A binder for this site has two kinds of chemistry to satisfy: arginine and lysine side chains that are costly to bury without a partner, and nearby nonpolar side chains that call for close packing. The site belongs to a FlgD/Vpr Ig-like domain-containing protein from bacterial division TA06, and the binder is an antibody Fv.

Target: MGIVGVGDKGEEGGFALGEPPRLLAPNRPNPFPDATTIQYVVPGRSSGRVPVRLMIYNILGQRVRTLVDRELTPGAYTVTWDGRDSAGIQAGSGIYFCRLEAGEASDVRKLVRMRGTSSR

Starting design: VH: DVQLVESGGGLVQPGGSRKLSCAASGFTFSRYDMHWVRQAPEKGLEWVAYIDDYGSDKYYADTVKGRFTISRDNPKNTLFLQMTSLRSEDTAMYYCARESIGLDPTLIGLDVWGAGTTVTVSS VL: DIQLTQSPASLAVSLGQRVTISCRASESLSSNGYSAVQWYQQKPGQPPKLLIYATSKLASGVPARFSGSGSGTDFSLNIHPVEEDDIAMYFCQQLNQISATFGGGTKLEIK

Predicted complex (target, then binder):
């Protein structure tokens, strides 16, 4: 599991130090032939719900799938992408991007899908 | 302002080892996937290795698998390439390159390159 | 691995002419009907510089006389009008797989 926390919005009142917090952990498996599990963090105070969208895009910026589109409380979550687009068709081999939007925070992570039989 | 600086090249005998370094500055190194790309004298570009921003996913060209290891030290803003069992075919200028990220996550490319460091494998 | 074949290997043209450099992939680079090829310029004694990403989108600071197009297995870089500053090697690349393969390169010279 990667990092958890609020980005450079910490309570220090100054510039962020060190690495910025990450909201998306490396997906597993990666690369993946069929399905992959995506771990993400919803930041914020425990008392509120946050609008959360987690979407898969292809290398041309086209939305392939929306995996999460709901309000969630702050915390750690998981979701699985079965490798299918919004029409239920298997997405091809290649690089995809997982984009998380959680309130005003966002993060993006590359996913590597390797379908098919072998490299030819 | 954004800069990658390779070091550690030089003359090496066949079968020898060499560790290359790439120092990053002017950007948040730990947010970027990184690559090594090499160019033999008078030849084209050959991708060598990839490492993700966490340092957990690593991939290699078939020509170097089992002999080269990519790694990174994010607190020190440094990328490495450990080379072993070097062959004459490994003689090249070695570049480190940053894979782009941005507001549009689909705009992928190697957008920052170092000036390179030369490895010469010769008896 | 996907192989990229560039043509021509070299060419010389007069200032102001149009140049088209071809990049052909050994298998389709498509993903859900879309594909992406990057183009790089490498001037003598310098590292490569990103010109085009996503087949047709210009990198920051790249003049509009450069353009890219293509899909499937066939992609091209177009330069018009050619200027003296364009003397360089040009490489296509795919990042559709993590194994980021490059074409063999095209040397552009001015007559």
């Amino acid at each position: 599991m990667g990092i958890v926390g609020v980005g450079d919005k910490g309570e220090e009142g100054g510039f962020a130090l060190g690495e910025p917090p990450r909201l998306l952990a490396p997906n597993r498996p990666n690369p993946f032939p069929d399905a992959t599990t995506i771990q993400y963090v919803v930041p914020g105070r425990s008392s509120g719900r946050v609008p959360v969208r987690l979407m898969i895009y292809n290398i041309l910026g086209q939305r392939v799938r929306t995996l999460v589109d709901r309000e969630l409380t702050p915390g750690a979550y998981t979701v699985t992408w079965d490798g299918r687009d919004s029409a239920g068709i298997q997405a091809g081999s290649g690089i995809y991007f997982c984009r998380l939007e959680a309130g005003e925070a966002s993060d993006v992570r590359k996913l590597v899908r390797m379908r098919g039989t072998s490299s030819r | 302002d954004v800069q990658l600086v390779e070091s550690g090249g030089g003359l090496v005998q066949p079968g020898g080892s060499r560790k290359l370094s790439c120092a990053a500055s002017g950007f948040t190194f730990s947010r970027y996937d990184m690559h090594w790309v090499r160019q033999a004298p008078e030849k084209g570009l050959e991708w060598v290795a990839y490492i993700d921003d966490y340092g957990s996913d690593k991939y290699y060209a078939d020509t170097v698998k089992g002999r080269f290891t990519i790694s990174r030290d994010n607190p020190k803003n440094t990328l490495f390439l450990q080379m072993t069992s070097l062959r004459s075919e490994d003689t090249a200028m070695y570049y480190c390159a940053r894979e782009s990220i941005g507001l549009d996550p689909t705009l992928i490319g190697l957008d920052v390159w170092g000036a390179g460091t030369t490895v010469t494998v010769s008896s | 691995d996907i192989q990229l074949t560039q043509s021509p290997a070299s060419l010389a043209v007069s200032l102001g002419q149009r140049v088209t450099i071809s990049c052909r992939a050994s298998e389709s680079l498509s993903s859900n009907g879309y594909s992406a090829v990057q183009w790089y310029q490498q001037k003598p004694g310098q590292p490569p510089k990103l010109l085009i990403y996503a087949t047709s989108k210009l990198a920051s600071g790249v003049p509009a006389r450069f353009s890219g197009s293509g899909s499937g297995t066939d992609f091209s870089l177009n330069i018009h009008p050619v200027e003296e500053d364009d003397i360089a090697m040009y490489f296509c690349q795919q990042l559709n797989q993590i194994s980021a393969t490059f074409g063999g390169g095209t040397k552009l010279e001015i007559k």

All structures and binding outcomes here are computed, not measured. H: and L: mark the binder's heavy and light chains, and unprefixed residues belong to the target. Numbering is sequential along each chain, with no antibody scheme applied. Each variant is compared with its parent, the best design so far.

## H:I108L

As a result of H:I108L, predicted affinity holds. In CDR-H3, H:Ile108 rests against Phe97. Leucine keeps that contact and adds Ile59 and Ile95, while the pose shifts and H:Asp57 pairs with Arg28. The extra contacts bring no clear benefit, suggesting that either aliphatic shape serves here. The parent stays.

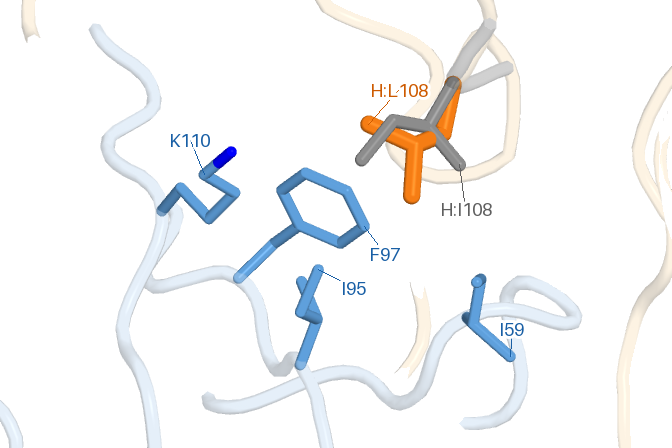
H:I108L beside Ile59, Ile95, Phe97 and Lys110, with the old side chain gray, the new one orange and target residues blue. Only one of the repeated predictions is pictured each time, with dashes for its possible hydrogen bonds; the text counts only contacts that most of the models share.

## H:S30F and H:R31L

With H:S30F and H:R31L in place, predicted engagement is far worse than the parent's. In CDR-H1, the H:Ser30 backbone hydrogen-bonds to Arg22, and H:Arg31 forms a salt bridge with Asp107 despite lying near the positive Arg22. The variant cannot be placed reliably, so its contacts are unknown. Two hydrophobic residues may suit this charged patch poorly, and both are dropped.

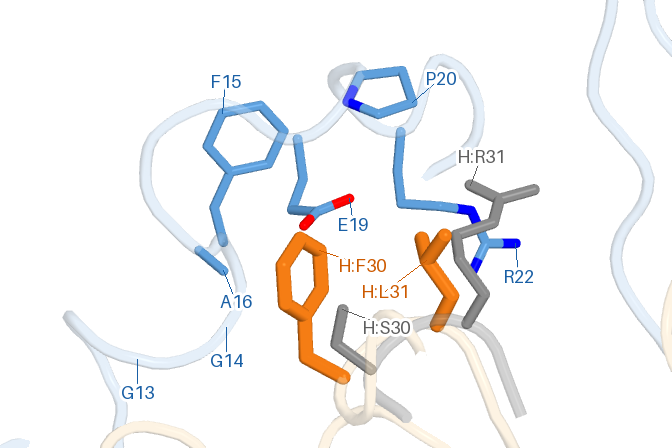
H:S30F and H:R31L with target residues including Phe15, Glu19, Pro20 and Arg22.

## H:Y32K

As for H:Y32K, the binder ends up binding better in the prediction. Neither residue at this CDR-H1 position makes a lasting target contact, so the effect is probably indirect. The pose shifts: H:Arg31 gains hydrogen bonds to the Pro20 and Pro21 backbone, H:Tyr54 gains one to Arg22, and H:Pro105 leaves Phe97. This variant becomes the parent.

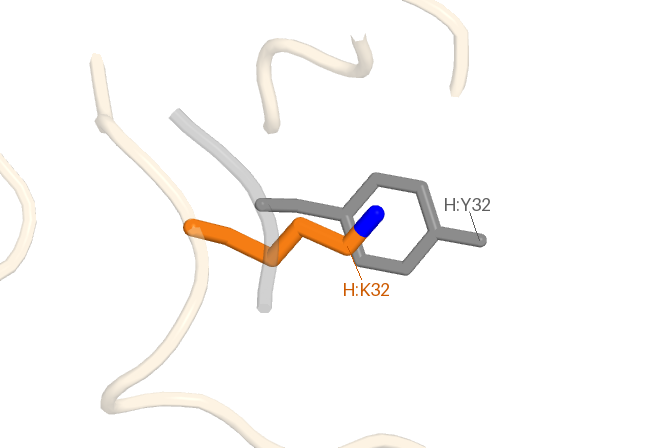
H:Y32K, with no target residue close enough to draw.

## L:Y34F

L:Y34F against the parent is a tie in predicted binding. In CDR-L1, tyrosine lies against Asn58, and phenylalanine touches both Asn58 and Leu60. The hydroxyl therefore seems dispensable, but removing it offers no clear gain, and the parent is kept.

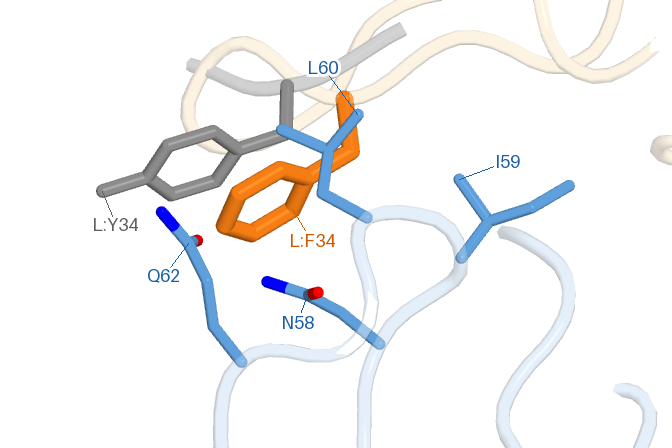
L:Y34F beside Asn58, Ile59, Leu60 and Gln62.

## H:E99D and L:Q97G

For H:E99D with L:Q97G, predicted binding moves downward. In CDR-H3, the shorter aspartate retains the salt bridge from H:Glu99 to Lys110. In CDR-L3, glycine exchanges a faint contact with Met114 for equally faint ones with Ile95 and Val112. Elsewhere, some contacts form, but H:Tyr54 loses its hydrogen bond to Arg22 and H:Leu103 leaves Arg99. Reaching Lys110 with a shorter acid may strain the fit, although neither mutation is tested alone. The variant is set aside.

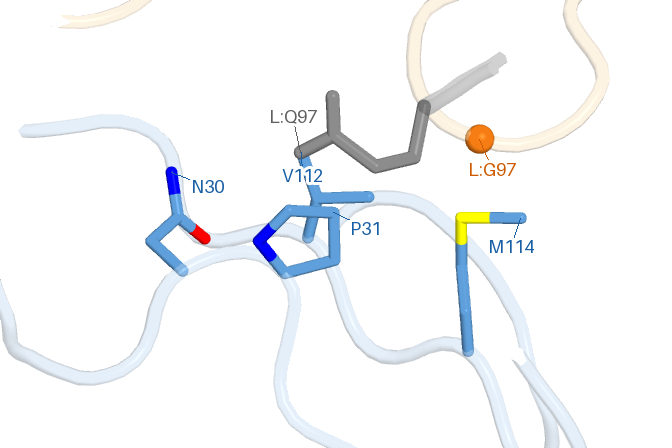
L:Q97G with Asn30, Pro31, Val112 and Met114.

## H:D57E and L:S31Y

As far as predicted binding goes, H:D57E with L:S31Y is neutral. In CDR-H2, H:Asp57 forms a salt bridge with Arg28, whereas glutamate only grazes Asn30 and Pro31. In CDR-L1, L:Ser31 hardly reaches Gly92, whereas tyrosine hydrogen-bonds to Asp85 and leans on Ile89. The loss and gain may cancel. Neither mutation is kept.

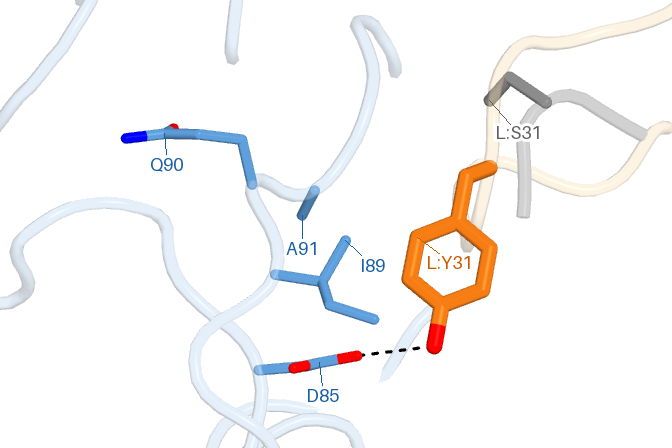
L:S31Y near Asp85, Ile89, Gln90 and Ala91, with the old binder laid onto the new pose.

## H:T106M

H:T106M leaves predicted affinity about where it was. Threonine in CDR-H3 contacts Phe97, and methionine extends to Tyr57, Gly61, Arg99 and Val108 as well. The cost of ordering a long, flexible side chain may offset the wider coverage. The parent keeps threonine.

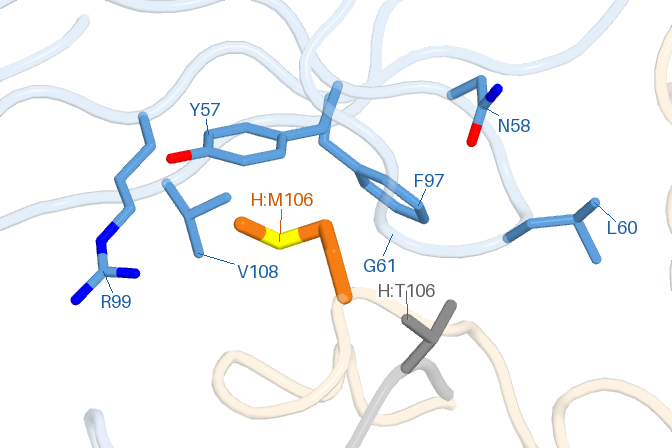
H:T106M among target residues including Tyr57, Gly61, Phe97, Arg99 and Val108.

## H:D57L and H:E99S

With H:D57L and H:E99S in place, the target is predicted to be engaged less well than by the parent. Two salt bridges disappear: H:Leu57 sits against Asn30 where aspartate paired with Arg28, and H:Ser99 scarcely reaches Lys110. Depriving these basic residues of their acidic partners is a plausible cause, though the share of each is unknown. Both mutations are discarded.

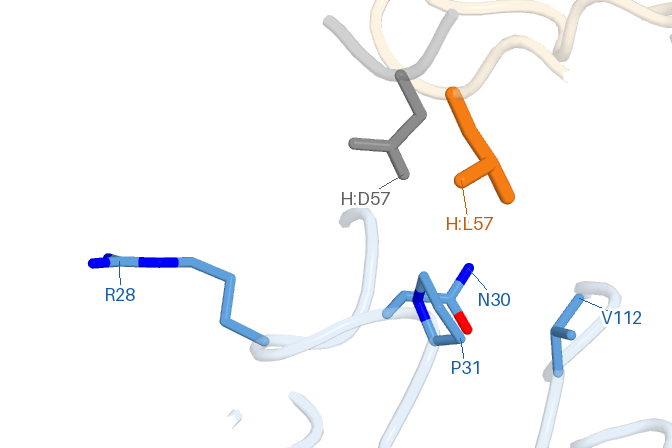
H:D57L beside Arg28, Asn30, Pro31 and Val112.

## H:Y54D

As for H:Y54D, the binder ends up with weaker predicted binding. In CDR-H2, H:Tyr54 spreads across Arg22, Pro26 and Arg109 and hydrogen-bonds to Arg22. Aspartate merely brushes Pro26, and the H:Ser30 backbone also loses its bond to Arg22. An acid looks attractive beside two arginines, but this one forms no salt bridge and seems too short to replace the ring. Tyrosine stays.

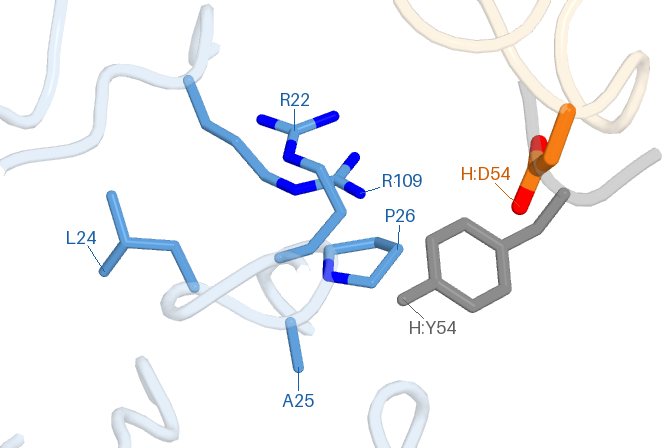
H:Y54D with Arg22, Leu24, Ala25, Pro26 and Arg109.

## H:I101T

Between H:I101T and the parent, the predicted advantage goes to the parent. H:Ile101 in CDR-H3 nestles against Phe97, Val108, Arg109 and Lys110, while threonine holds no steady contact. This strand surface probably favors the larger, nonpolar side chain, since even arginine and lysine offer hydrocarbon stems to pack against. The mutation is dropped.

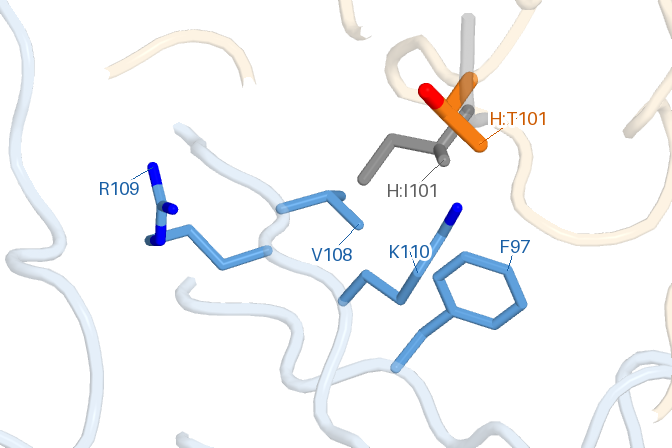
H:I101T beside Phe97, Val108, Arg109 and Lys110.

## H:T28H and H:R31W

With H:T28H and H:R31W, the direction of predicted binding is downward. In CDR-H1, histidine settles on Pro20 where threonine only skimmed Glu19. Tryptophan lies against Pro20 and Arg22 and bonds to Arg22 through its backbone, but lacks arginine's hydrogen bonds to the Pro20 and Pro21 backbone. H:Tyr54 also loses Arg22. The new packing apparently fails to repay these losses, and the parent stands.

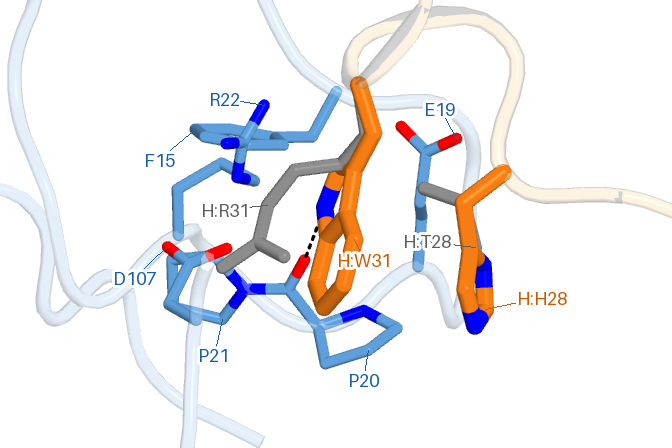
H:T28H and H:R31W near Phe15, Glu19, Pro20, Pro21, Arg22 and Asp107, with the old binder laid onto the new pose.

## H:D104F

For predicted binding, H:D104F is beneficial. The CDR-H3 aspartate has no stable contact, and phenylalanine only grazes Tyr57, Gly61 and Gln62. However, the pose shifts, bringing neighboring H:Pro105 onto Tyr57 and Phe97. H:Tyr54 switches its hydrogen bond from Arg22 to the Leu24 backbone, and H:Tyr59 eases off Pro31. The gain may owe more to reseating the loop than to the ring's own contacts. This variant becomes the parent.

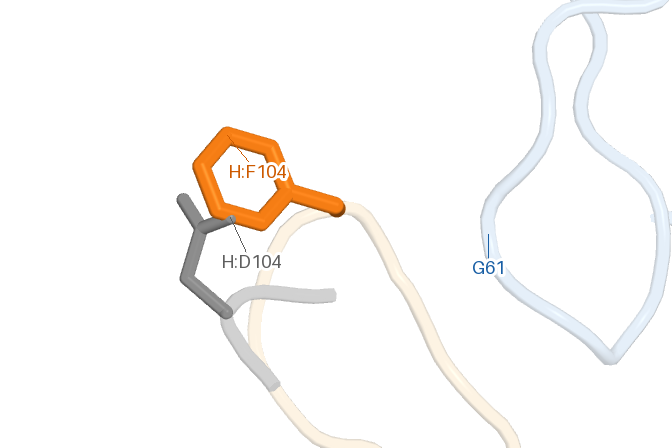
H:D104F near Gly61, with the old binder laid onto the new pose.

## H:F27M, H:F29G, H:S30I and H:Y59W

As a result of H:F27M, H:F29G, H:S30I and H:Y59W, predicted affinity decreases. In CDR-H2, tryptophan firms up a marginal contact with Pro31. In CDR-H1, the first two positions make no steady target contact before or after, and H:Ile30 lacks serine's backbone bond to Arg22. The pose shifts, and H:Arg31 loses its bond to Pro21. The phenylalanines may support the loop from within, but four simultaneous mutations leave the cause open. None is kept.

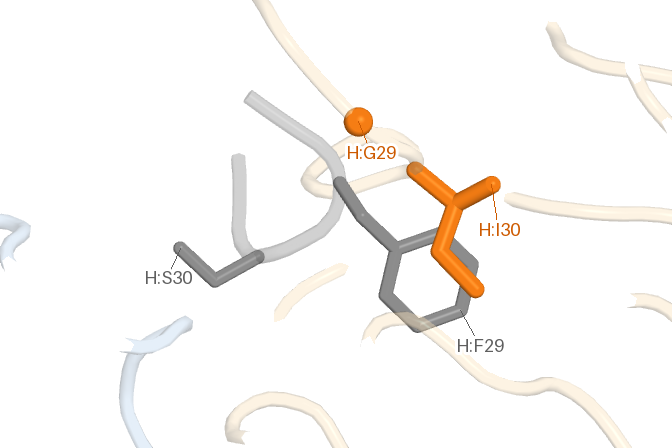
H:S30I and H:F29G, with the old binder laid onto the new pose and no target residue close enough to draw.

## L:Y34V and L:Q97G

With L:Y34V and L:Q97G in place, predicted engagement is better than the parent's. Valine covers Asn58, Ile59 and Leu60 just as tyrosine does. Glycine keeps glutamine's slight contact with Ile95 and adds one with Val112. As the pose shifts, L:Ile98 moves from Val112 to Met114 and L:Asn96 leaves Ile59. Smaller residues may let the light chain settle more comfortably. L:Q97G also appeared in an unfavorable pair, so it does not guarantee a gain. Both mutations are carried forward.

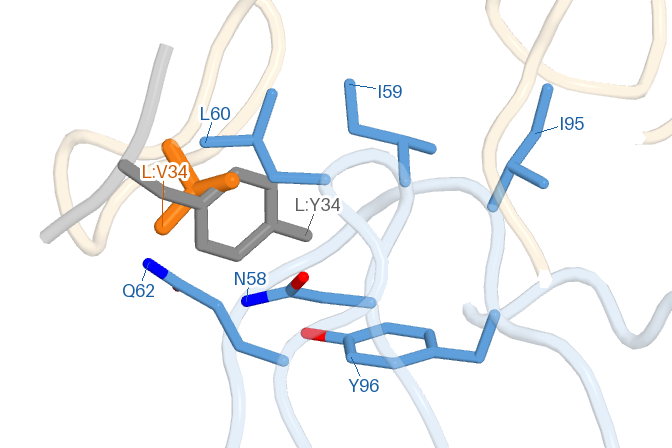
L:Y34V beside Asn58, Ile59, Leu60, Gln62, Ile95 and Tyr96.

## H:T28I, H:D52L, H:L103V and H:P105F

As for H:T28I, H:D52L, H:L103V and H:P105F, the binder ends up with stronger predicted binding. H:Ile28 touches Glu19 where threonine touched Pro20. In CDR-H2, H:Leu52 gives up a salt bridge with Arg109 and just brushes Asn30. In CDR-H3, H:Val103 loses a faint contact with Arg99. H:Phe105 keeps proline's contacts with Tyr57 and Val108 and adds Arg99, but loses Phe97 and a backbone hydrogen bond with Gly61.

An aromatic ring against Tyr57 and Arg99 could be favorable, but no mutation is isolated. H:Ser30 and H:Tyr54 also lose contacts, so the interface changes do not readily explain the gain. All four mutations are kept.

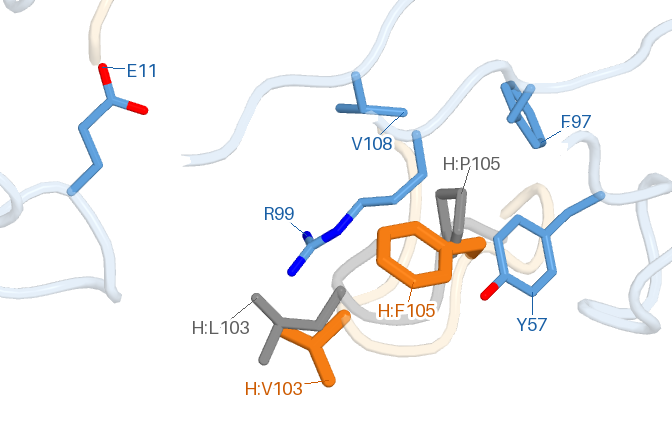
H:P105F and H:L103V with Glu11, Tyr57, Phe97, Arg99 and Val108.

## What the predictions favor

The best design carries H:T28I, H:Y32K, H:D52L, H:L103V, H:D104F, H:P105F, L:Y34V and L:Q97G. It is predicted to bind far better than the start, with a confidently modelled interface.

Final design: VH: DVQLVESGGGLVQPGGSRKLSCAASGFIFSRKDMHWVRQAPEKGLEWVAYILDYGSDKYYADTVKGRFTISRDNPKNTLFLQMTSLRSEDTAMYYCARESIGVFFTLIGLDVWGAGTTVTVSS VL: DIQLTQSPASLAVSLGQRVTISCRASESLSSNGVSAVQWYQQKPGQPPKLLIYATSKLASGVPARFSGSGSGTDFSLNIHPVEEDDIAMYFCQQLNGISATFGGGTKLEIK

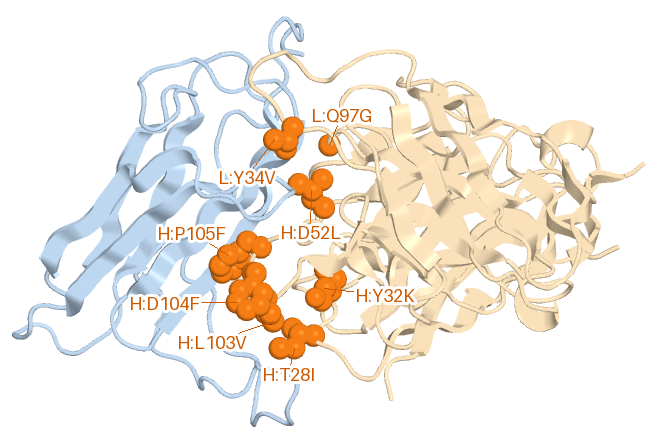
The final complex, with the target pale blue, the binder pale orange and side chains that differ from the start as orange spheres.

The predictions favor acids facing the target's basic residues: H:Asp33 and H:Glu99 at Lys110, and H:Asp53 at Arg22 and Arg109. The second acid at Arg109, H:Asp52, can be spared, at least in combination. Arginine suits H:31, where it bonds to Asp107 and the Pro20 and Pro21 backbone, and tyrosine suits H:54, over Pro26.

The nonpolar surface favors hydrophobic partners: H:Ile101 and H:Leu107 on Phe97, H:Phe105 against Tyr57 and Val108, L:Val34 beside Ile59 and Leu60, and L:Ile98 on Met114. Positions with little direct contact also matter, as H:Lys32 and H:Phe104 show.

The predictions argue against hydrophobic replacements around H:Arg31 that sacrifice its polar bonds, against removing the acids at H:57 and H:99 together, and against small polar substitutes for H:Tyr54 or H:Ile101. Added contacts alone are no assurance of better predicted binding.